Replacements in a minibinder for a bacterial carbohydrate-binding module protein

The starting design is an 88-residue minibinder that rests its fourth strand, the following loop and its second helix against the target, a glycosyl hydrolase family 98 putative carbohydrate-binding module domain-containing protein from Micrococcaceae. Every structure here is computed, and every binding outcome is inferred from those structures rather than measured.

Target sequence, possibly a single domain: MSEFFQPGDYWAENRYDVADENSISGISREIRDCGSGYGGPARLELRLANNFDKLSFKAGQANQSESSRDTLVVRVVGNGNQIDIQRIPFNKVQGFDLEVADVNALEVEFYLDDEVTECGNSGTSTAVIWDVELQ

Starting binder sequence: SAEARVERGLAALERVLREHGLPPVPQSMTSEDYDERGYRFEAAGAEVAASFRSDRDGDVSFRVSLPYPTSPLDDLLSEIAAAVRAAQ

Predicted structure:
């Protein structure tokens, strides 16, 4: 384990398969609820400190997820305000291309879409995020 | 000039990396639309690439690529971005 690397709680670094993309180097987390539990939705935080104008990344559900019937919601919040939200079905790679010029603190939230399934009823979705680029 | 801005940016980037004990690995690419020069390095267990892309109009942009977002890198990336900006 590197002294400088610490995945957040519940996030695992590995190689993943998402849709037709194989051996993706990224991090994943098992998502089992619609974000209404204690602590709210799963989150990743990135402190941009107004240093970058653009952020891109990809997200999706690992092919090895317990459930293939869930829709994964990925919601991007900059400085406390929503700047994007995407609903990602199984077998889809979703790209994000975001303008973040005035963003100090960015959060990426992950939860299941309760309009599509009863949350947690059919197992978990394994959310994967990868290919981060800042400009 | 665009080349002077790239050279100053690369020097600032290399300085920060070496100050942090991160051995920079040069990398470059040339295409029809742009030239790109920078360094690849490993920090916090992740392979990071930071580079300057200059297009045919002489516009220079700074880019950082990561396999995934990771908070242990936030301070380093902020320091790099600030140093690059100051060198422009």

Binder Val64, Leu66 and Pro67 form backbone hydrogen bonds with target Leu134, Val132 and Asp131, respectively. In the binder's loop, Tyr68 lies against target Phe5, Glu13, Gly26 and Ile27, while Pro69 meets target Leu44, Ile129 and Val132. The helix runs past target Arg47, Asn51 and Phe52. All replacements are in the binder, and each design is built on and compared with the baseline, the best design so far.

1. What does P23T, in a binder loop, do to the starting design? Result: It scores about level with the baseline and is not kept. Neither proline nor threonine makes a lasting contact with the target. Binder Tyr68 loses its packing against target Phe5, at no apparent cost.

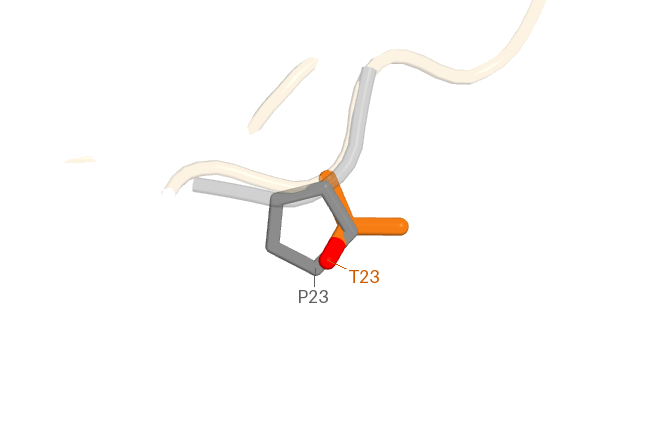
P23T is shown with the old side chain gray and the new one orange; target residues, blue in other close-ups, are too distant to appear. Dashes in these pictures mark polar contacts in a single prediction; the text follows the consensus of the predictions, so the two can differ.

2. How do Y68P, P72A and A81R fare together? Result: They are predicted to weaken binding greatly, and no reliable binding arrangement emerges. Proline cannot supply the broad ring of binder Tyr68 or its hydrogen bond to target Glu13. In the binder's helix, Pro72 only grazes target Phe4 and Phe5, while arginine adds bulk where Ala81 meets target Asn51 and Phe52. The effects cannot be separated.

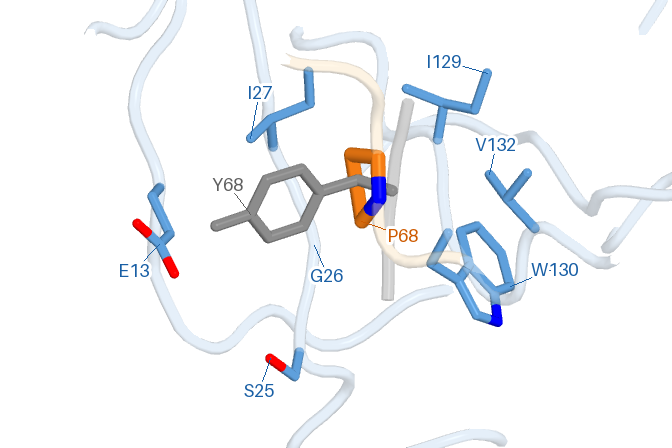
Y68P is laid onto the baseline's pose near target Glu13, Gly26 and Ile27.

3. What follows from combining A44S, R63A and P69R? Result: The design scores far below the baseline, and its placement becomes uncertain. R63A removes the strand's salt bridge to target Glu133 and hydrogen bond to target Gln135. In the loops, P69R brings charge to a hydrophobic patch, and A44S adds a hydroxyl beside target Phe5. Any of these could contribute.

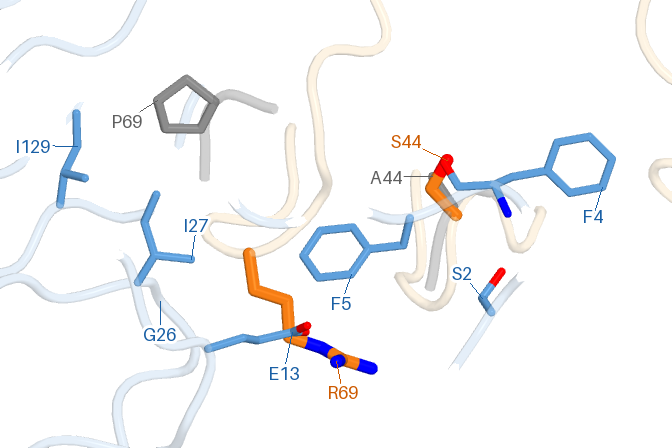
P69R and A44S are laid onto the baseline's pose near target Phe5, Ile27 and Ile129.

4. What happens with L77F in the second helix? Result: The replacement is predicted to weaken binding. Binder Leu77 lightly brushes target Phe52 and Leu134, whereas phenylalanine packs against that same Phe52. The contacts alone do not explain the loss, though a rigid ring may fit less comfortably than leucine.

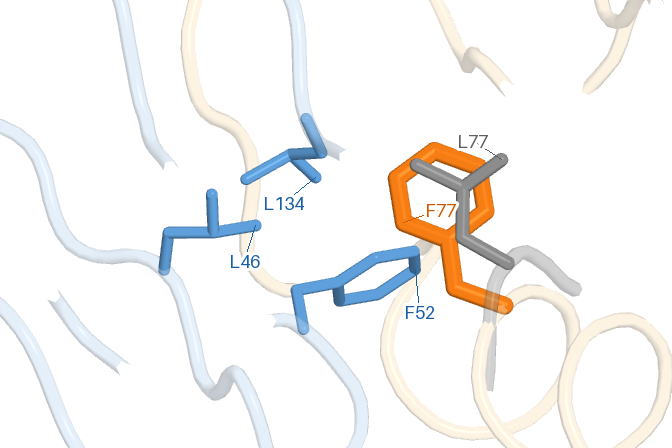
L77F is shown with target Leu46, Phe52 and Leu134.

5. Where does a design with P67S, L77R and R85Q land? Result: It scores far below the baseline, with no dependable model of the complex. Serine may loosen the loop where binder Pro67 bonds to the backbone of target Asp131. In the helix, L77R puts charge near hydrophobic target residues, and R85Q shortens a side chain that hydrogen-bonds to target Asn51. No single cause is isolated.

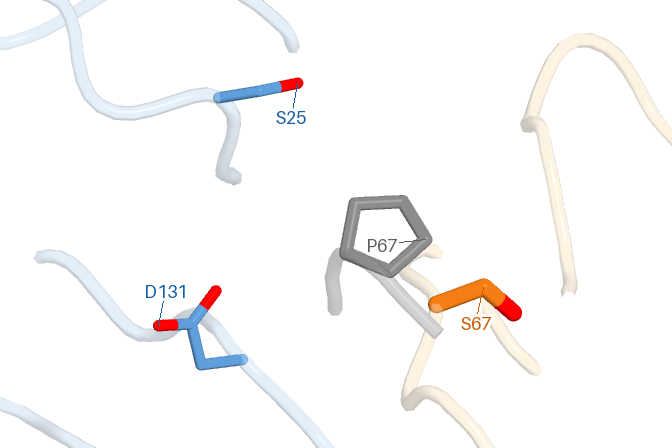
P67S is laid onto the baseline's pose beside target Ser25 and Asp131.

6. What is the effect of V64E in the fourth strand? Result: Binding is predicted to weaken sharply. Binder Val64 pairs its backbone with target Leu134, but the glutamate design cannot be placed reliably. Although glutamate has the same backbone groups, it favors strands less and probably brings charge too close to target Phe52 and Leu134.

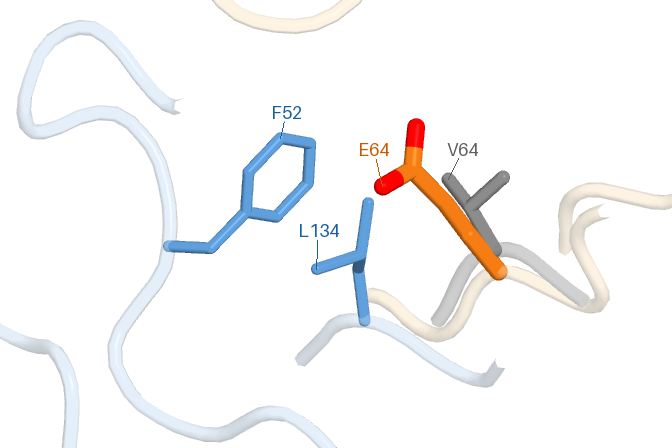
V64E is laid onto the baseline's pose beside target Phe52 and Leu134.

7. How does the loop replacement A44V compare? Result: Predicted binding is essentially unchanged, so alanine stays. Binder Ala44 rests against target Phe5, while valine has no persistent target contact, suggesting that this small contact contributes little.

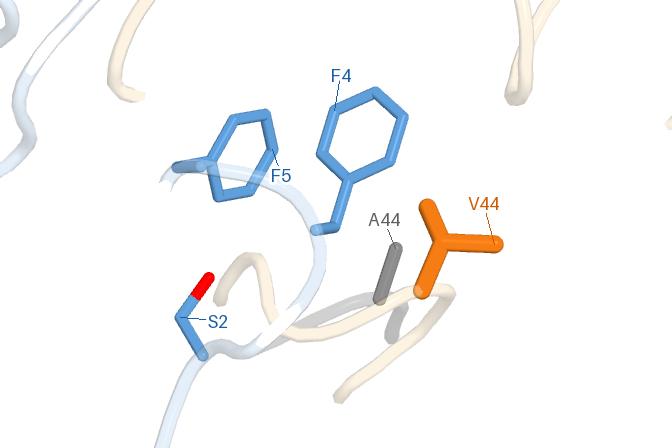
A44V is shown with target Ser2, Phe4 and Phe5.

8. What does L66F do in the fourth strand? Result: It scores about even with the baseline and is not carried forward. Phenylalanine keeps leucine's backbone bond and packing with target Val132 and also reaches target Leu46 and Leu134. However, binder Tyr68 and Pro69 lose their packing with target Phe5 and Val132, respectively, so gains and losses may cancel.

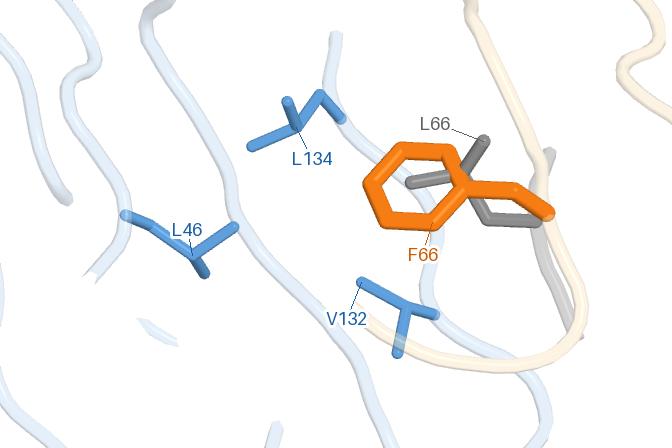
L66F is shown with target Leu46, Val132 and Leu134.

9. What comes of R85L, near the end of the second helix? Result: The design scores below the baseline. Binder Arg85 hydrogen-bonds to target Asn51, which a leucine side chain cannot do. Losing that bond is a plausible cause, although the new complex is too uncertain to interpret.

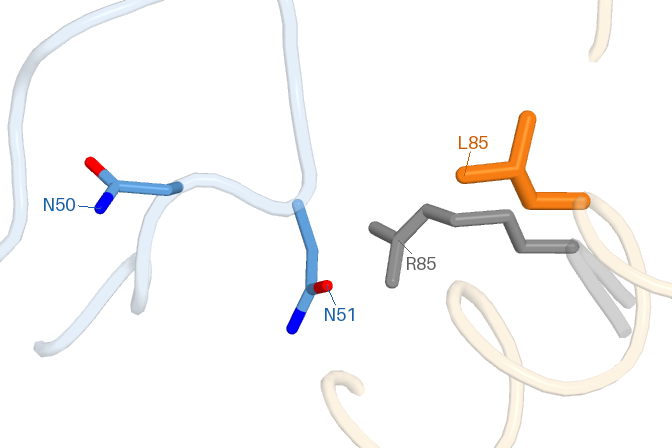
R85L is shown with target Asn50 and Asn51.

10. How does the helix respond to L77N? Result: This replacement is predicted to weaken binding greatly, leaving no trustworthy placement. Asparagine is close to leucine in size but polar, and target Phe52 and Leu134 probably offer its amide little in exchange for lost water.

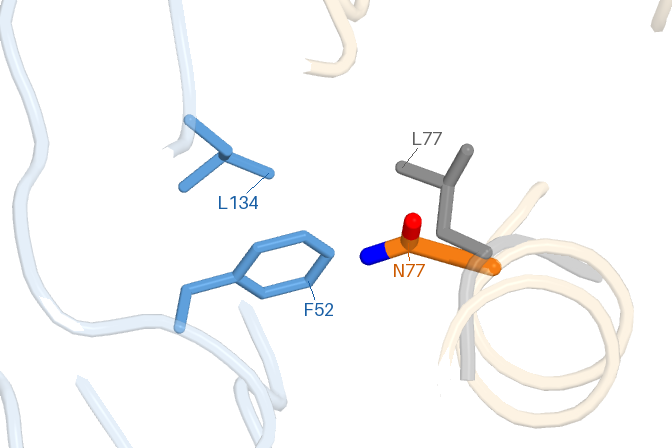
L77N is laid onto the baseline's pose beside target Phe52 and Leu134.

11. What do A11R, Y68P and D74L do jointly? Result: The combination scores far below the baseline, and its contacts cannot be assigned. Binder Ala11, in the first helix, has no lasting target contact. Y68P removes the loop's aromatic ring, and D74L removes a carboxylate from a residue that forms a salt bridge and hydrogen bond with target Arg47. Both designs containing Y68P fare poorly, but neither tests it alone.

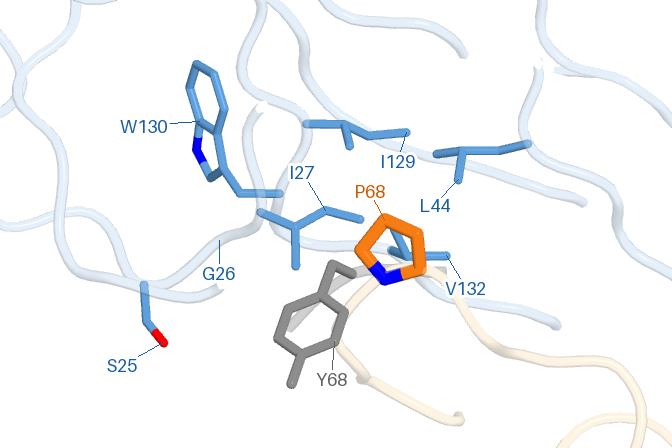
Y68P is shown with target Gly26, Ile27, Ile129 and Trp130.

12. What happens with L77Y? Result: Tyrosine is predicted to weaken binding severely, and the binder finds no convincing position. Where leucine skims target Phe52 and Leu134, tyrosine adds both bulk and polarity. Together with the phenylalanine and asparagine designs, this suggests a preference for a medium-sized, nonpolar side chain.

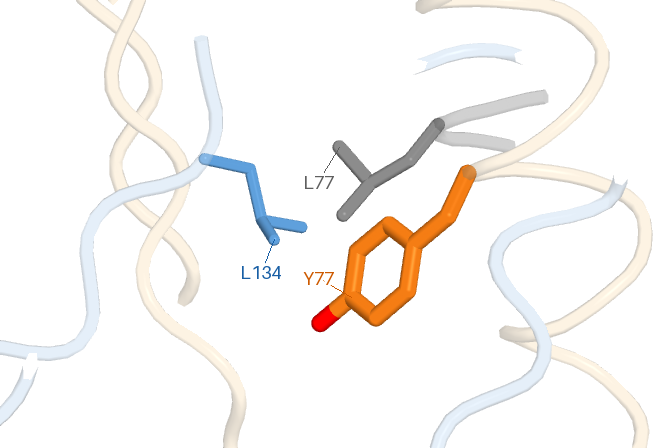
L77Y is shown with target Leu134.

13. How does S65R, in the fourth strand, fare? Result: It is predicted to strengthen binding, and this design becomes the baseline. Binder Ser65 scarcely reaches target Val132 and Glu133, whereas arginine lies against that glutamate. Longer reach and opposite charge probably help, although no salt bridge between them appears in this model.

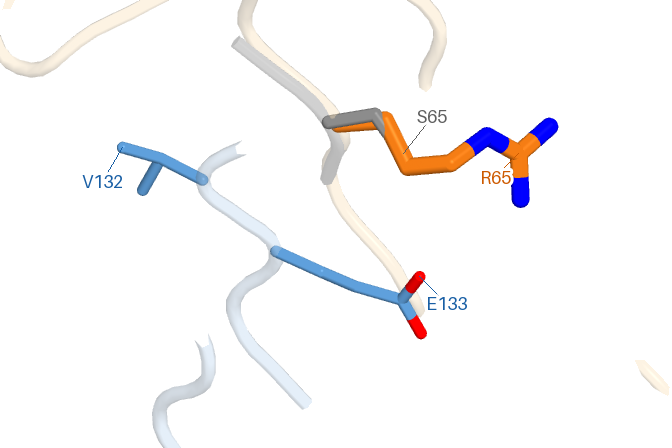
S65R is shown with target Val132 and Glu133.

14. With binder Arg65 in place, what does D74S do in the second helix? Result: The design scores far above the baseline and replaces it. Aspartate and serine both pack against target Arg47 and hydrogen-bond to its backbone; the aspartate's original salt bridge is already absent before this replacement. Elsewhere, binder Ser71 gains a backbone bond with target Glu45, and binder Arg63 and Val64 gain packing with target Glu133 and Phe52, respectively. Binder Pro67 loses its bond to target Asp131, and binder Tyr68 leaves target Gly26. The smaller, neutral serine may let the binder settle into a better fit.

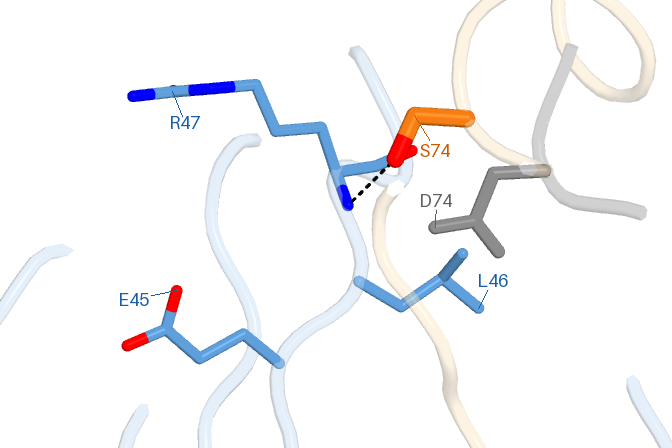
D74S is shown with target Glu45, Leu46 and Arg47.

15. What is the effect of A81I, farther along that helix? Result: Binding is predicted to weaken greatly. Isoleucine touches target Asn51 and Phe52 just as alanine does, so the contacts give no explanation. Its branched side chain may hold the helix too far from the target.

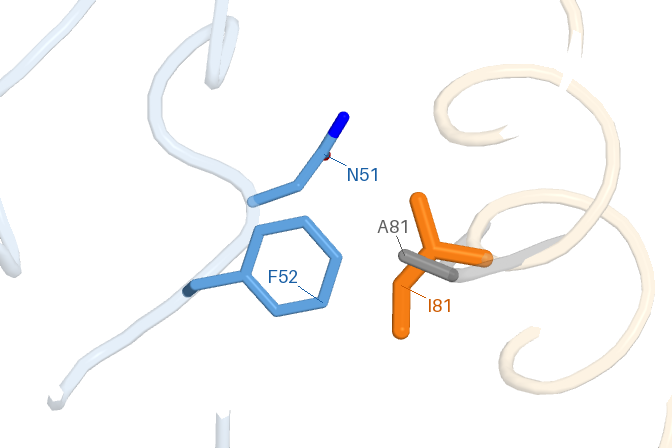
A81I is shown with target Asn51 and Phe52.

16. Where does the loop replacement P69E leave the design? Result: It scores far below the baseline, without a reliable bound arrangement. Binder Pro69 nestles against target Leu44, Ile129 and Val132. Glutamate probably suits this hydrophobic patch poorly and gives up proline's rigidity, a reading also consistent with the design containing P69R.

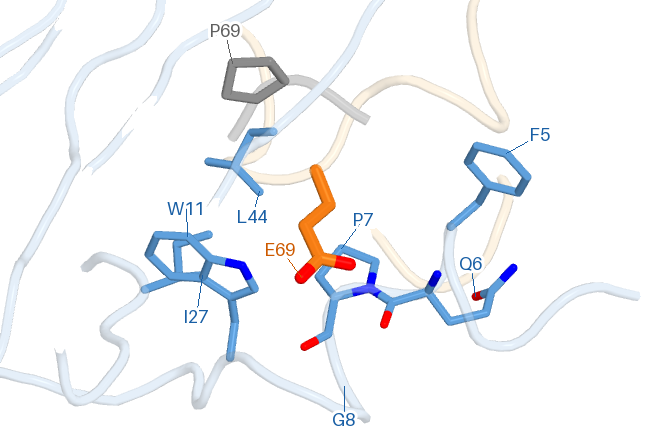
P69E is laid onto the baseline's pose near target Phe5, Pro7, Ile27 and Leu44.

17. What do T70S, S71E and A82R do together? Result: They are predicted to strengthen binding, and all three enter the baseline. Binder positions 70 and 71, where loop meets helix, keep their backbone bonds with target Glu45, and binder Glu71 adds a salt bridge to target Arg47. Binder Arg82 just grazes target Asn51, where alanine has no regular contact, and binder Leu66 gains packing with target Leu134. The salt bridge is a plausible contributor, but no replacement is tested separately.

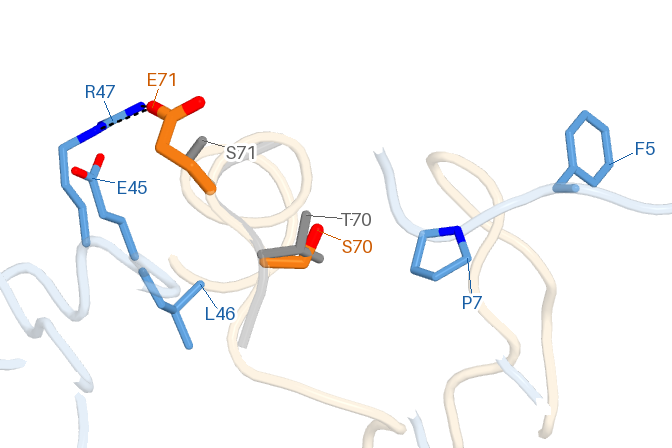
S71E and T70S are shown with target Glu45, Leu46 and Arg47.

18. How does M29E, in the first strand, compare? Result: It scores about the same as the baseline and is not kept. Neither side chain contacts the target consistently. Binder Leu66 loses its packing with target Leu134, apparently with little consequence.

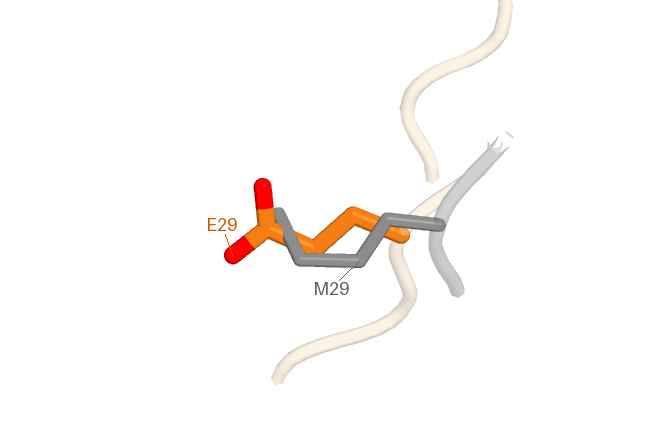
M29E is shown with no target residue near enough to draw.

The best design overall is design 17, which carries S65R, T70S, S71E, D74S and A82R. It scores far above the starting design, and its interface is predicted with confidence.

Final binder sequence: SAEARVERGLAALERVLREHGLPPVPQSMTSEDYDERGYRFEAAGAEVAASFRSDRDGDVSFRVRLPYPSEPLSDLLSEIARAVRAAQ

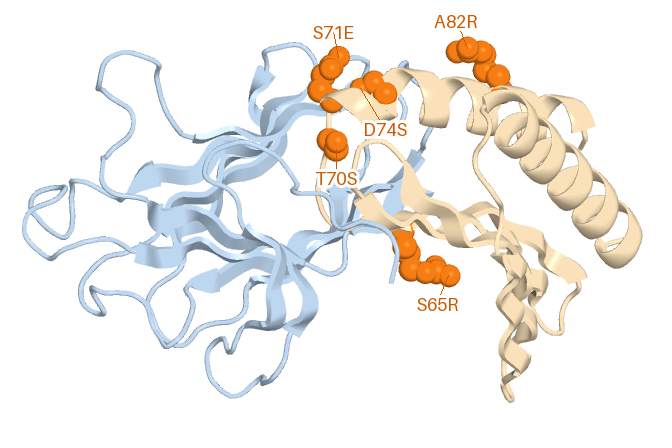
The final complex is shown with the target pale blue, the binder pale orange and the side chains that differ from the start as orange spheres.

The predictions favor a binder that makes backbone hydrogen bonds with two target strands, through binder positions 64 and 66 to target Leu134 and Val132, and through binder positions 70 and 71 to target Glu45. The binder's strand does well with hydrophobic residues at 64 and 66 and arginines at 63 and 65, both of which form salt bridges with target Glu133 in the final model. In its loop, Tyr68 covers target Pro7 and Ile27, and Pro69 sits on the neighboring hydrophobic patch.

Along the binder's helix, the favored design surrounds target Arg47 with acidic residues at 71 and 75 and a small, neutral serine at 74. Binder Leu77 packs against target Leu46 and Phe52, binder Ala81 stays small, and binder Ser78 and Arg85 hydrogen-bond to target Asn51. The predictions argue against glutamate at binder positions 64 and 69, aromatic or polar residues at 77, added bulk at 81, and a nonpolar replacement such as leucine at 85.